Student: The target is an RVP_2 domain-containing protein from Cephalotus follicularis, possibly just one domain of it.

Target sequence: MRVHGTIGHCQVILLIDSSSTHNFFNNKVVENSGLSPNSEGSFEVAIANGEKLSSSGLYDGVCIMLQGVPMVVDFYLLPLGGYDAVLGAQWLRTLGPILWEFSKLQMSFSTCGSNVVLQGMHRPENRL

Starting binder, 82 residues: GLYREGSYEMYRNPERRSAALRVEYDENDPVLFLLVEDGRLLMQVYDSAEDVEIDESWEPVDAPVSYDDVEDVRRMLLEELQ

Modelled complex:
């Protein structure tokens, strides 16, 4: 499910992906936000087809806004296609029970005593 | 998705009319528990396998599992309840 949000005042598209163990964002988010890494160097992330990708930095304590909800998330830098960031299990584990409502393209959870509903993006259709 | 190859365990609970999927990656990674009950998909992500409690009411299902998104998991678990 893809959602709109902001990272450091930069408008972004985030993929919520329970099959990702970590959170990632694209280099263009870093370039547009002026963030600095907490740790430099490379490390490898394995993907489903056995291919490995190299991440070039960890960015701790990044402030994001998800549809009016402020959050603090740690991101690894990774080249991404079709979205600007990935929110994985490292983020999802902080939300407690999550209700998925696919008929509405929504996910619901509680944070800081408040109920939150995130609205997923509808996929654009090709007309050609 | 970005993910590691995981260990998948499927369960059903006839008394609750529910089915569930437990997903483990590495020892230090979170554990996913996805549950279909009353046509609703619930998910909880735990810090470790010790936090996930599976009692005797949950019966293992012998099926190969690979998942790409939570909608595929929901569909698969609903089929198991039939």
């Amino acid at each position: 499910m893809r959602v709109h949000g902001t990272i450091g005042h930069c408008q972004v598209i985030l993929l919520i992906d329970s099959s990702s163990t970590h959170n990632f964002f694209n280099n263009k988010v870093v370039e547009n936000s002026g963030l600095s890494p907490n740790s430099e160097g490379s490390f490898e992330v394995a993907i489903a087809n056995g291919e490995k990708l190299s991440s070039s930095g960890l960015y701790d304590g990044v402030c994001i806004m998800l549809q009016g909800v402020p959050m603090v998330v740690d991101f690894y830098l990774l080249p991404l296609g079709g979205y600007d960031a990935v929110l994985g299990a490292q983020w999802l584990r902080t939300l407690g029970p999550i209700l998925w409502e696919f008929s509405k393209l929504q996910m619901s959870f509680s944070t800081c005593g408040s109920n939150v509903v995130l609205q997923g993006m509808h996929r654009p259709e090709n007309r050609l | 998705g970005l993910y590691r190859e995981g260990s998948y365990e499927m369960y059903r609970n006839p008394e609750r009319r529910s089915a569930a999927l437990r997903v483990e990656y590495d020892e230090n990674d979170p554990v996913l528990f996805l549950l279909v009950e009353d046509g609703r998909l619930l998910m909880q992500v735990y810090d470790s396998a010790e936090d996930v409690e599976i009692d005797e009411s949950w019966e293992p299902v012998d099926a190969p599992v690979s998942y790409d998104d939570v909608e595929d998991v929901r569909r698969m678990l609903l089929e198991e309840l039939q």

What does the site look like?

Tutor: A target strand, Ile98 to Trp100, pairs with the binder's fourth strand. Around it the target presents Phe102, a helix bearing Ala89, Leu92 and Arg93, a loop from Ser18 to Thr21, and a hydrophobic patch of Phe24, Ile47 and Leu78. All structures and outcomes here are computed predictions, with no binding measured.

Student: Each step modifies the baseline, the best design so far. Does predicted binding get better or worse with Tyr25Arg/Asp47His/Glu71Met?

Tutor: Much worse, most likely. The binder's Tyr25 rests on the target's Thr21, Asp47 forms a salt bridge with Arg93, and Glu71 lies against Phe102. Histidine would give up that charge pairing, but the variant has no reliable placement, so the cause is uncertain.

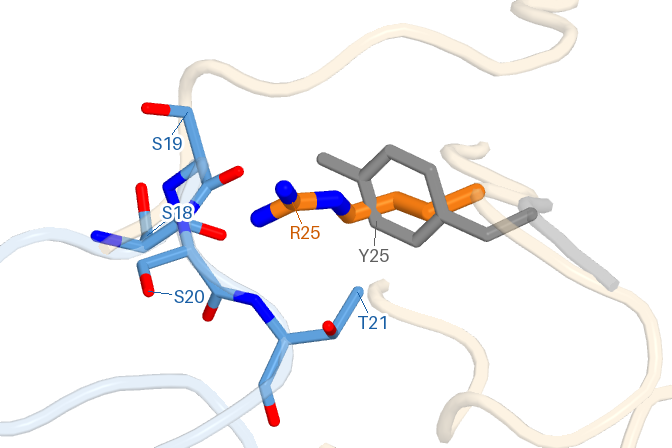
Tyr25Arg laid onto the earlier pose near Ser18 to Thr21, with the old side chain gray, the new one orange and target residues blue. These views use one predicted model apiece and draw its polar contacts as dashes; the description keeps to bonds found in a majority of the models.

Student: Claim: Tyr25Lys/Gln44Ile/Arg74Ala is predicted to bind better than the baseline. Agree?

Tutor: Disagree; it is predicted to bind far worse, with no trustworthy pose. The binder's Gln44 lies against the target's Gly96 and Pro97, and Arg74 against Phe102. Alanine probably cannot reach that ring, though any of the three substitutions could be responsible.

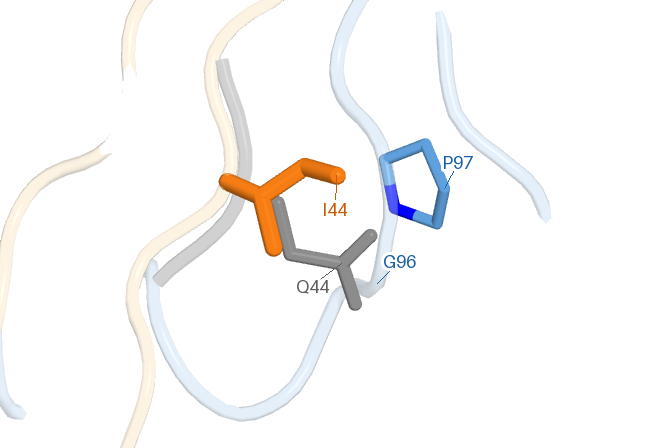
Gln44Ile beside the target's Gly96 and Pro97.

Student: Is Gln44Gly alone a predicted gain, a loss or neutral?

Tutor: A large predicted loss, and the complex becomes uncertain. Glycine removes the side chain covering the target's Gly96 and Pro97. It also favors strands poorly, so it may loosen the binder's pairing strand.

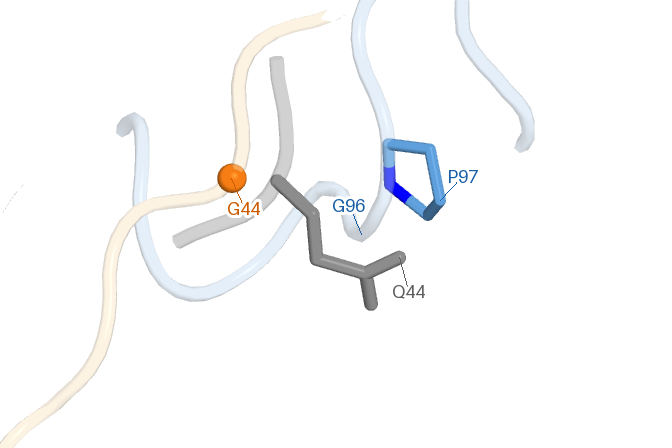
Gln44Gly beside the target's Gly96 and Pro97.

Student: Give me a call on Leu41Met/Met43Gln: keep, cut or indifferent?

Tutor: Cut; modelled binding worsens sharply, with no dependable pose. The binder's Leu41 and Met43 make backbone hydrogen bonds to the target's Trp100 and Ile98, respectively. Leu41 also sits against Trp100 and Phe102, and Met43 against Ser18, Leu92, Ile98 and Trp100. Changing both may unsettle this central fit.

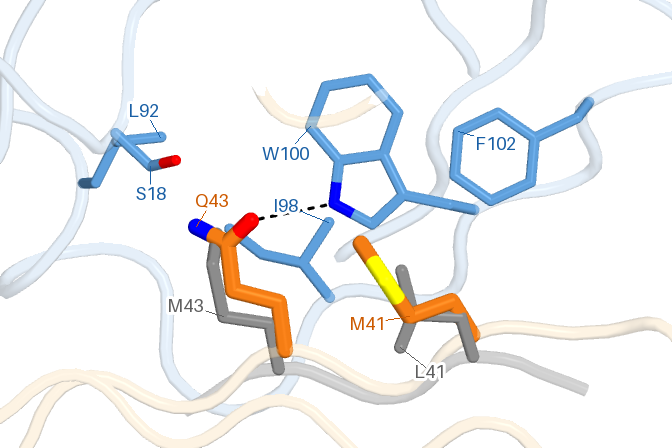
Leu41Met/Met43Gln among the target's Ser18, Leu92, Ile98, Trp100 and Phe102.

Student: Would Tyr67Arg/Arg74Trp be expected to bind less well than the baseline?

Tutor: Yes, far less well in the prediction, which cannot place it reliably. The binder's Tyr67 hydrogen-bonds to the side chain and backbone of the target's Ser18, a geometry arginine may not reproduce. Tryptophan could also be too bulky beside Phe102.

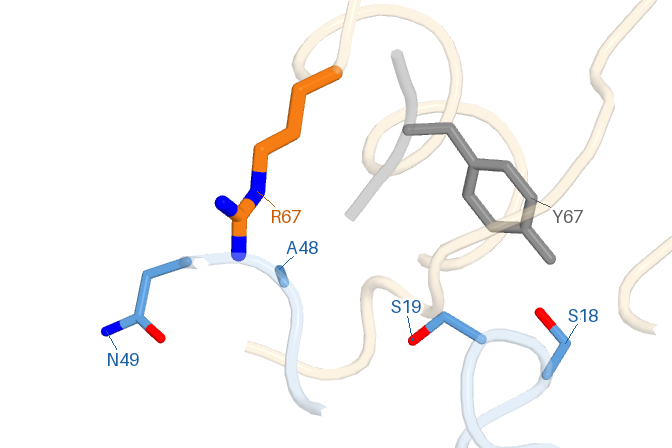
Tyr67Arg laid onto the earlier pose near the target's Ser18, Ser19, Ala48 and Asn49.

Student: Tell me if Leu41Trp/Met43Ile/Val45Glu compromises predicted binding.

Tutor: Yes, predicted binding is badly compromised, and no convincing pose emerges. Tryptophan adds bulk beside the target's Trp100 and Phe102, isoleucine branches close to the paired backbone, and glutamate puts a charge where the binder's Val45 meets Leu92 and Arg93. Each could strain the fit.

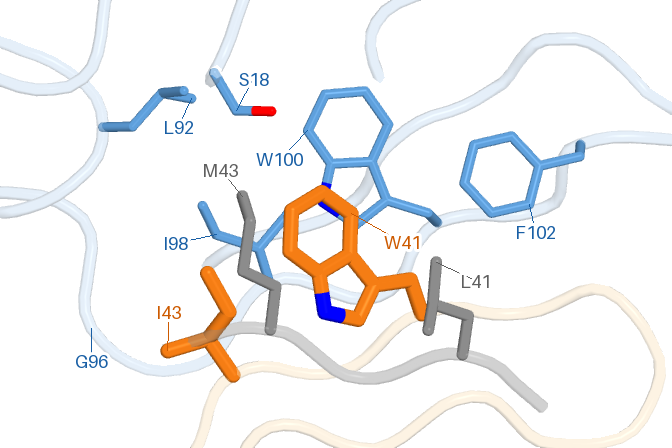
Leu41Trp/Met43Ile near the target's Ser18, Leu92, Ile98, Trp100 and Phe102.

Student: Does predicted binding get better or worse with Pro30Leu?

Tutor: Much better, most likely, and this becomes the baseline. Like proline, leucine meets the target's Ala89 and Arg93, but its longer nonpolar side chain and freer backbone may seat the loop better. New contacts also appear: the binder's Leu2 with the target's Val86, Arg4 with Ser19, and Tyr25 with Ala89.

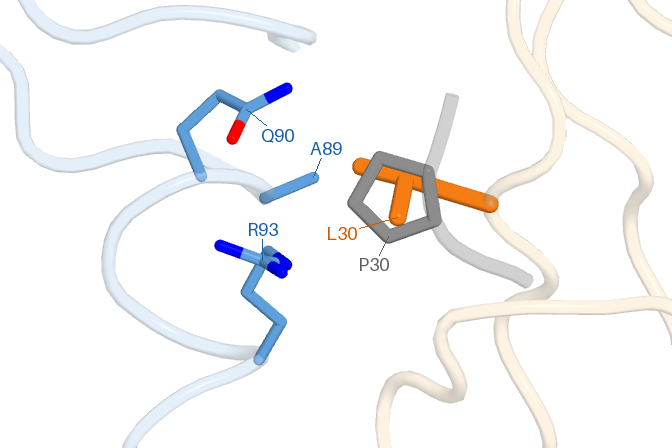
Pro30Leu beside the target's Ala89, Gln90 and Arg93.

Student: Claim: Asn28Ser/Met43Glu is predicted to bind better than this baseline. Agree?

Tutor: Agree, it is predicted to bind better, and both substitutions carry forward. Binder position 28 only grazes the target's Thr21, before and after. Glu43 gives up methionine's packing on Leu92 and Trp100 but hydrogen-bonds to Ser18 and Trp100, while keeping its backbone bond and packing with Ile98.

The binder's Leu2, Tyr3 and Arg4 lose contacts with Val86, Ile47 and Ser19, respectively. A carboxylate accepting hydrogen bonds from two donors may outweigh that, though Glu43 is not tested alone. The earlier glutamine variant also changed Leu41, so it offers no clean comparison.

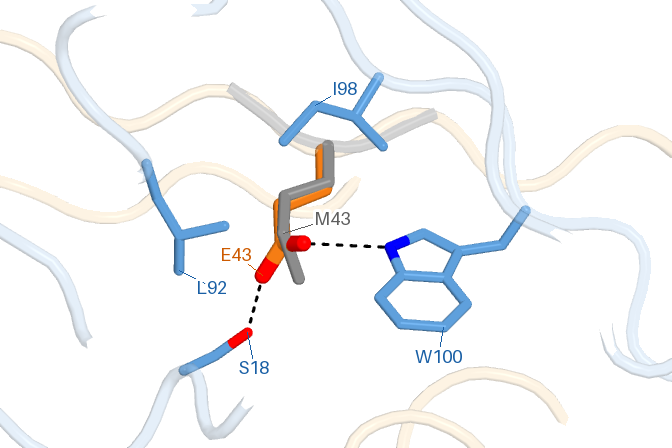
Met43Glu among the target's Ser18, Leu92, Ile98 and Trp100.

Student: Label Leu30Gly/Gln44Asn as a predicted gain, a loss or neutral.

Tutor: A predicted loss. The binder's Leu30 covers the target's Ala89, Gln90 and Arg93, whereas glycine just brushes Arg93. The shorter Asn44 keeps Pro97 but loses Gly96. Binder Tyr3 gains a backbone bond with Ser19, and Asp29 engages Thr21 and Arg93, apparently too little to offset the lost packing.

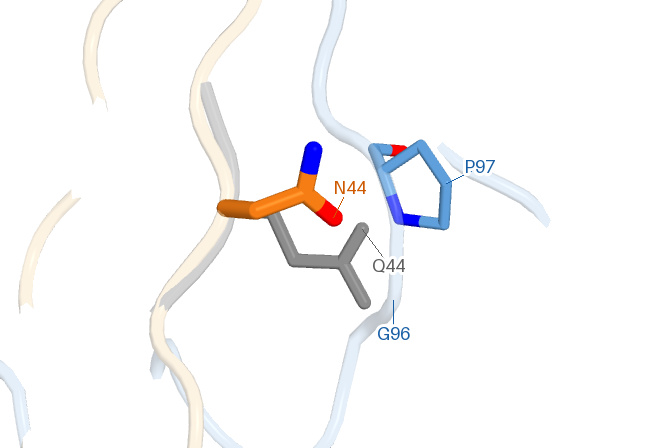
Gln44Asn beside the target's Gly96 and Pro97.

Student: What about Tyr3Phe/Asp26Glu/Asp47Ile: keep, cut or indifferent?

Tutor: Cut; computed binding falls steeply, and the pose is unreliable. The binder's Tyr3 and Asp26 hardly reach the target's Ala48 and Thr21, and both change conservatively. That makes Asp47Ile the likeliest suspect, since isoleucine cannot form the salt bridge with Arg93.

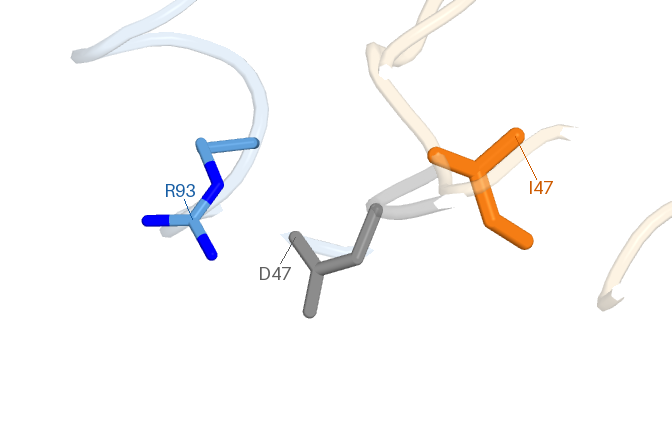
Asp47Ile laid onto the earlier pose beside the target's Arg93.

Student: Would Gln44Leu/Arg74Gln be expected to bind less well than the baseline?

Tutor: Yes, less well in the prediction. The binder's Leu44 retains the target's Pro97 but loses Gly96, as asparagine did. Gln74 only skims Phe102, where the longer arginine lay against it. Both contacts thin out, and either could explain the decline.

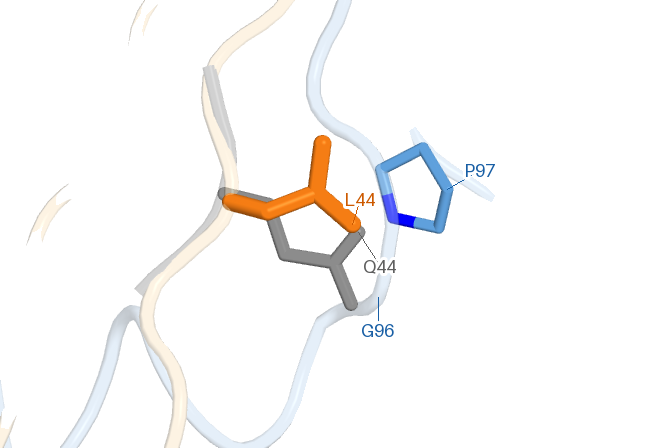
Gln44Leu beside the target's Gly96 and Pro97.

Student: Does Glu43Val/Val45Arg compromise predicted binding?

Tutor: Yes, predicted binding suffers severely, with no credible placement. Valine cannot make Glu43's side-chain hydrogen bonds to the target's Ser18 and Trp100. Arginine at binder position 45 would bring positive charge next to the target's Arg93, so repulsion may add to the cost.

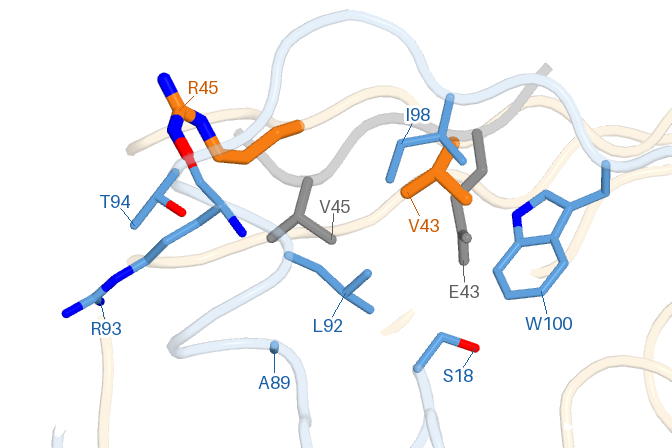
Glu43Val/Val45Arg near the target's Ser18, Leu92, Arg93, Ile98 and Trp100.

Student: Is predicted binding better or worse with Tyr3Met/Asp47Trp?

Tutor: Much worse, most likely. The binder's Met3 contacts the target's Ser19, where tyrosine merely brushed Ala48. Trp47 lies against Arg93 and hydrogen-bonds to its backbone, but the salt bridge is gone, and Glu43 stops packing on Ile98. The new contacts seem a poor exchange for the charge pair.

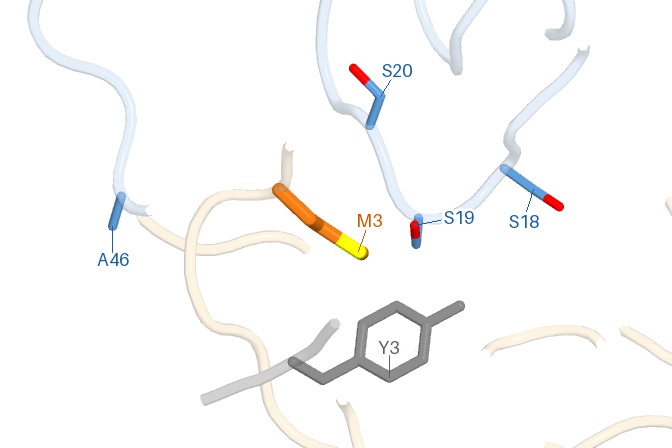
Tyr3Met near the target's Ser18, Ser19, Ser20 and Ala46, with the old binder laid onto the new pose.

Student: Claim: Leu30Trp is predicted to bind better than the baseline. Agree?

Tutor: Disagree; it is predicted to bind far worse. Tryptophan keeps the target's Ala89 and reaches Thr21, but leaves Gln90 and Arg93. The binder's helix shifts its contacts too: Val70 trades Trp100 and Phe102 for Ser19, and Glu71 loses Phe102, which the binder's Leu78 now touches. The large ring seems to push the binder out of position.

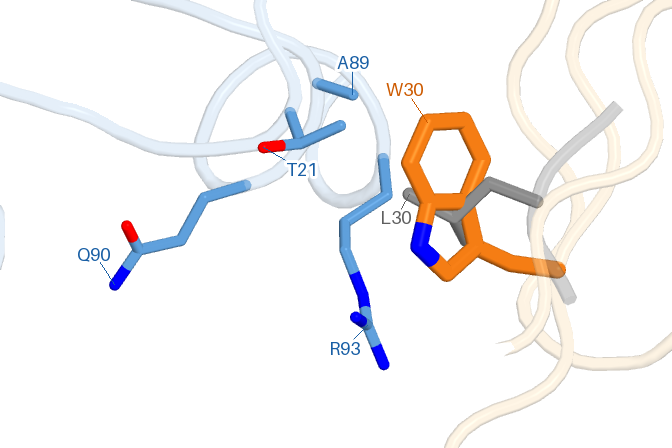
Leu30Trp near the target's Thr21, Ala89, Gln90 and Arg93.

Student: Is Ser28Gly/Leu41Phe/Asp47Leu a predicted gain, a loss or neutral?

Tutor: A large predicted loss, without a reliable pose. The binder's Ser28 has little contact with the target's Thr21 to lose. Phenylalanine may crowd Trp100 and Phe102 where Leu41 fits, and Leu47 cannot pair with the charge of Arg93. Their effects cannot be separated.

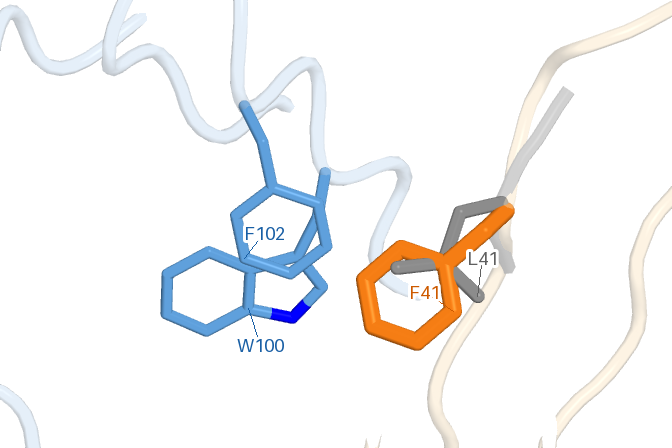
Leu41Phe beside the target's Trp100 and Phe102.

Student: Give me a call on Leu2Val/Glu5Met/Arg74Tyr: keep, cut or indifferent?

Tutor: Keep; modelled binding improves, and all three carry forward. In the baseline, the binder's Leu2 only grazes the target's Ser19 and Ala48. Val2 settles against the target's Phe24, Val45, Ile47 and Leu78, largely the patch Leu2 occupied at the start. Position 5 has no consistent contact either way, and Tyr74 lies against Phe102 as arginine did. Recovering the hydrophobic patch is a plausible explanation, but no substitution is isolated.

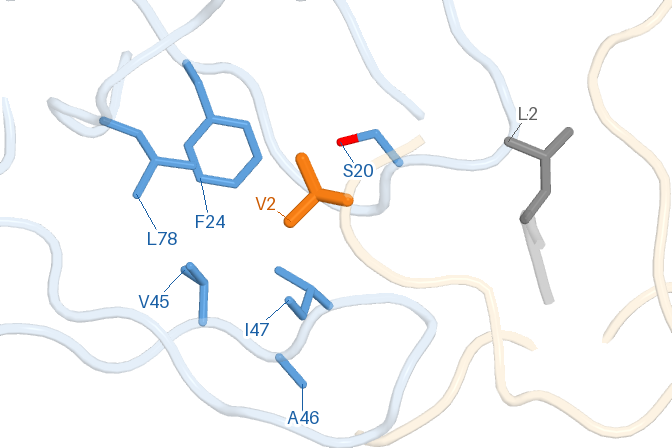
Leu2Val near the target's Phe24, Val45, Ile47 and Leu78, with the old binder laid onto the new pose.

Student: Which design is best overall?

Tutor: That last one, carrying Leu2Val/Glu5Met/Asn28Ser/Pro30Leu/Met43Glu/Arg74Tyr. It is predicted to bind far better than the start, and its interface is modelled with confidence.

Final sequence: GVYRMGSYEMYRNPERRSAALRVEYDESDLVLFLLVEDGRLLEQVYDSAEDVEIDESWEPVDAPVSYDDVEDVYRMLLEELQ

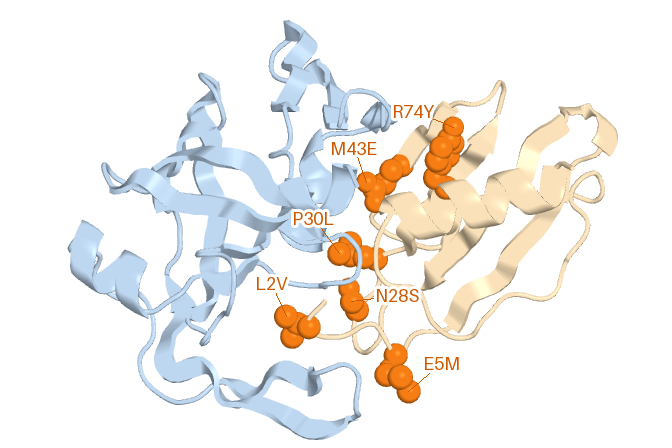
The final complex, with the target pale blue, the binder pale orange and side chains that differ from the start as orange spheres.

Student: What does this target want from a binder?

Tutor: The predictions favor a strand paired with the target's Ile98 and Trp100. Along it, they favor Leu41 against Trp100 and Phe102, Glu43 accepting hydrogen bonds from Ser18 and Trp100, Gln44 spanning Gly96 and Pro97, and a small nonpolar Val45 by Leu92 and Arg93.

Around that strand, they favor a medium hydrophobic side chain at binder position 30, where leucine gives the only gain traced to a single substitution, and an acid at 47 facing Arg93. The best design also sets Val2 on the hydrophobic patch, Tyr25 against Thr21 and Ala89, and Val70, Glu71 and Tyr74 around Phe102.

Glycine at 44 and tryptophan at 30 are each strongly disfavored on their own. The predictions also argue against aromatic bulk at 41, charge at 45, short side chains at 74 and removing the acid at 47, though those warnings come from combined substitutions.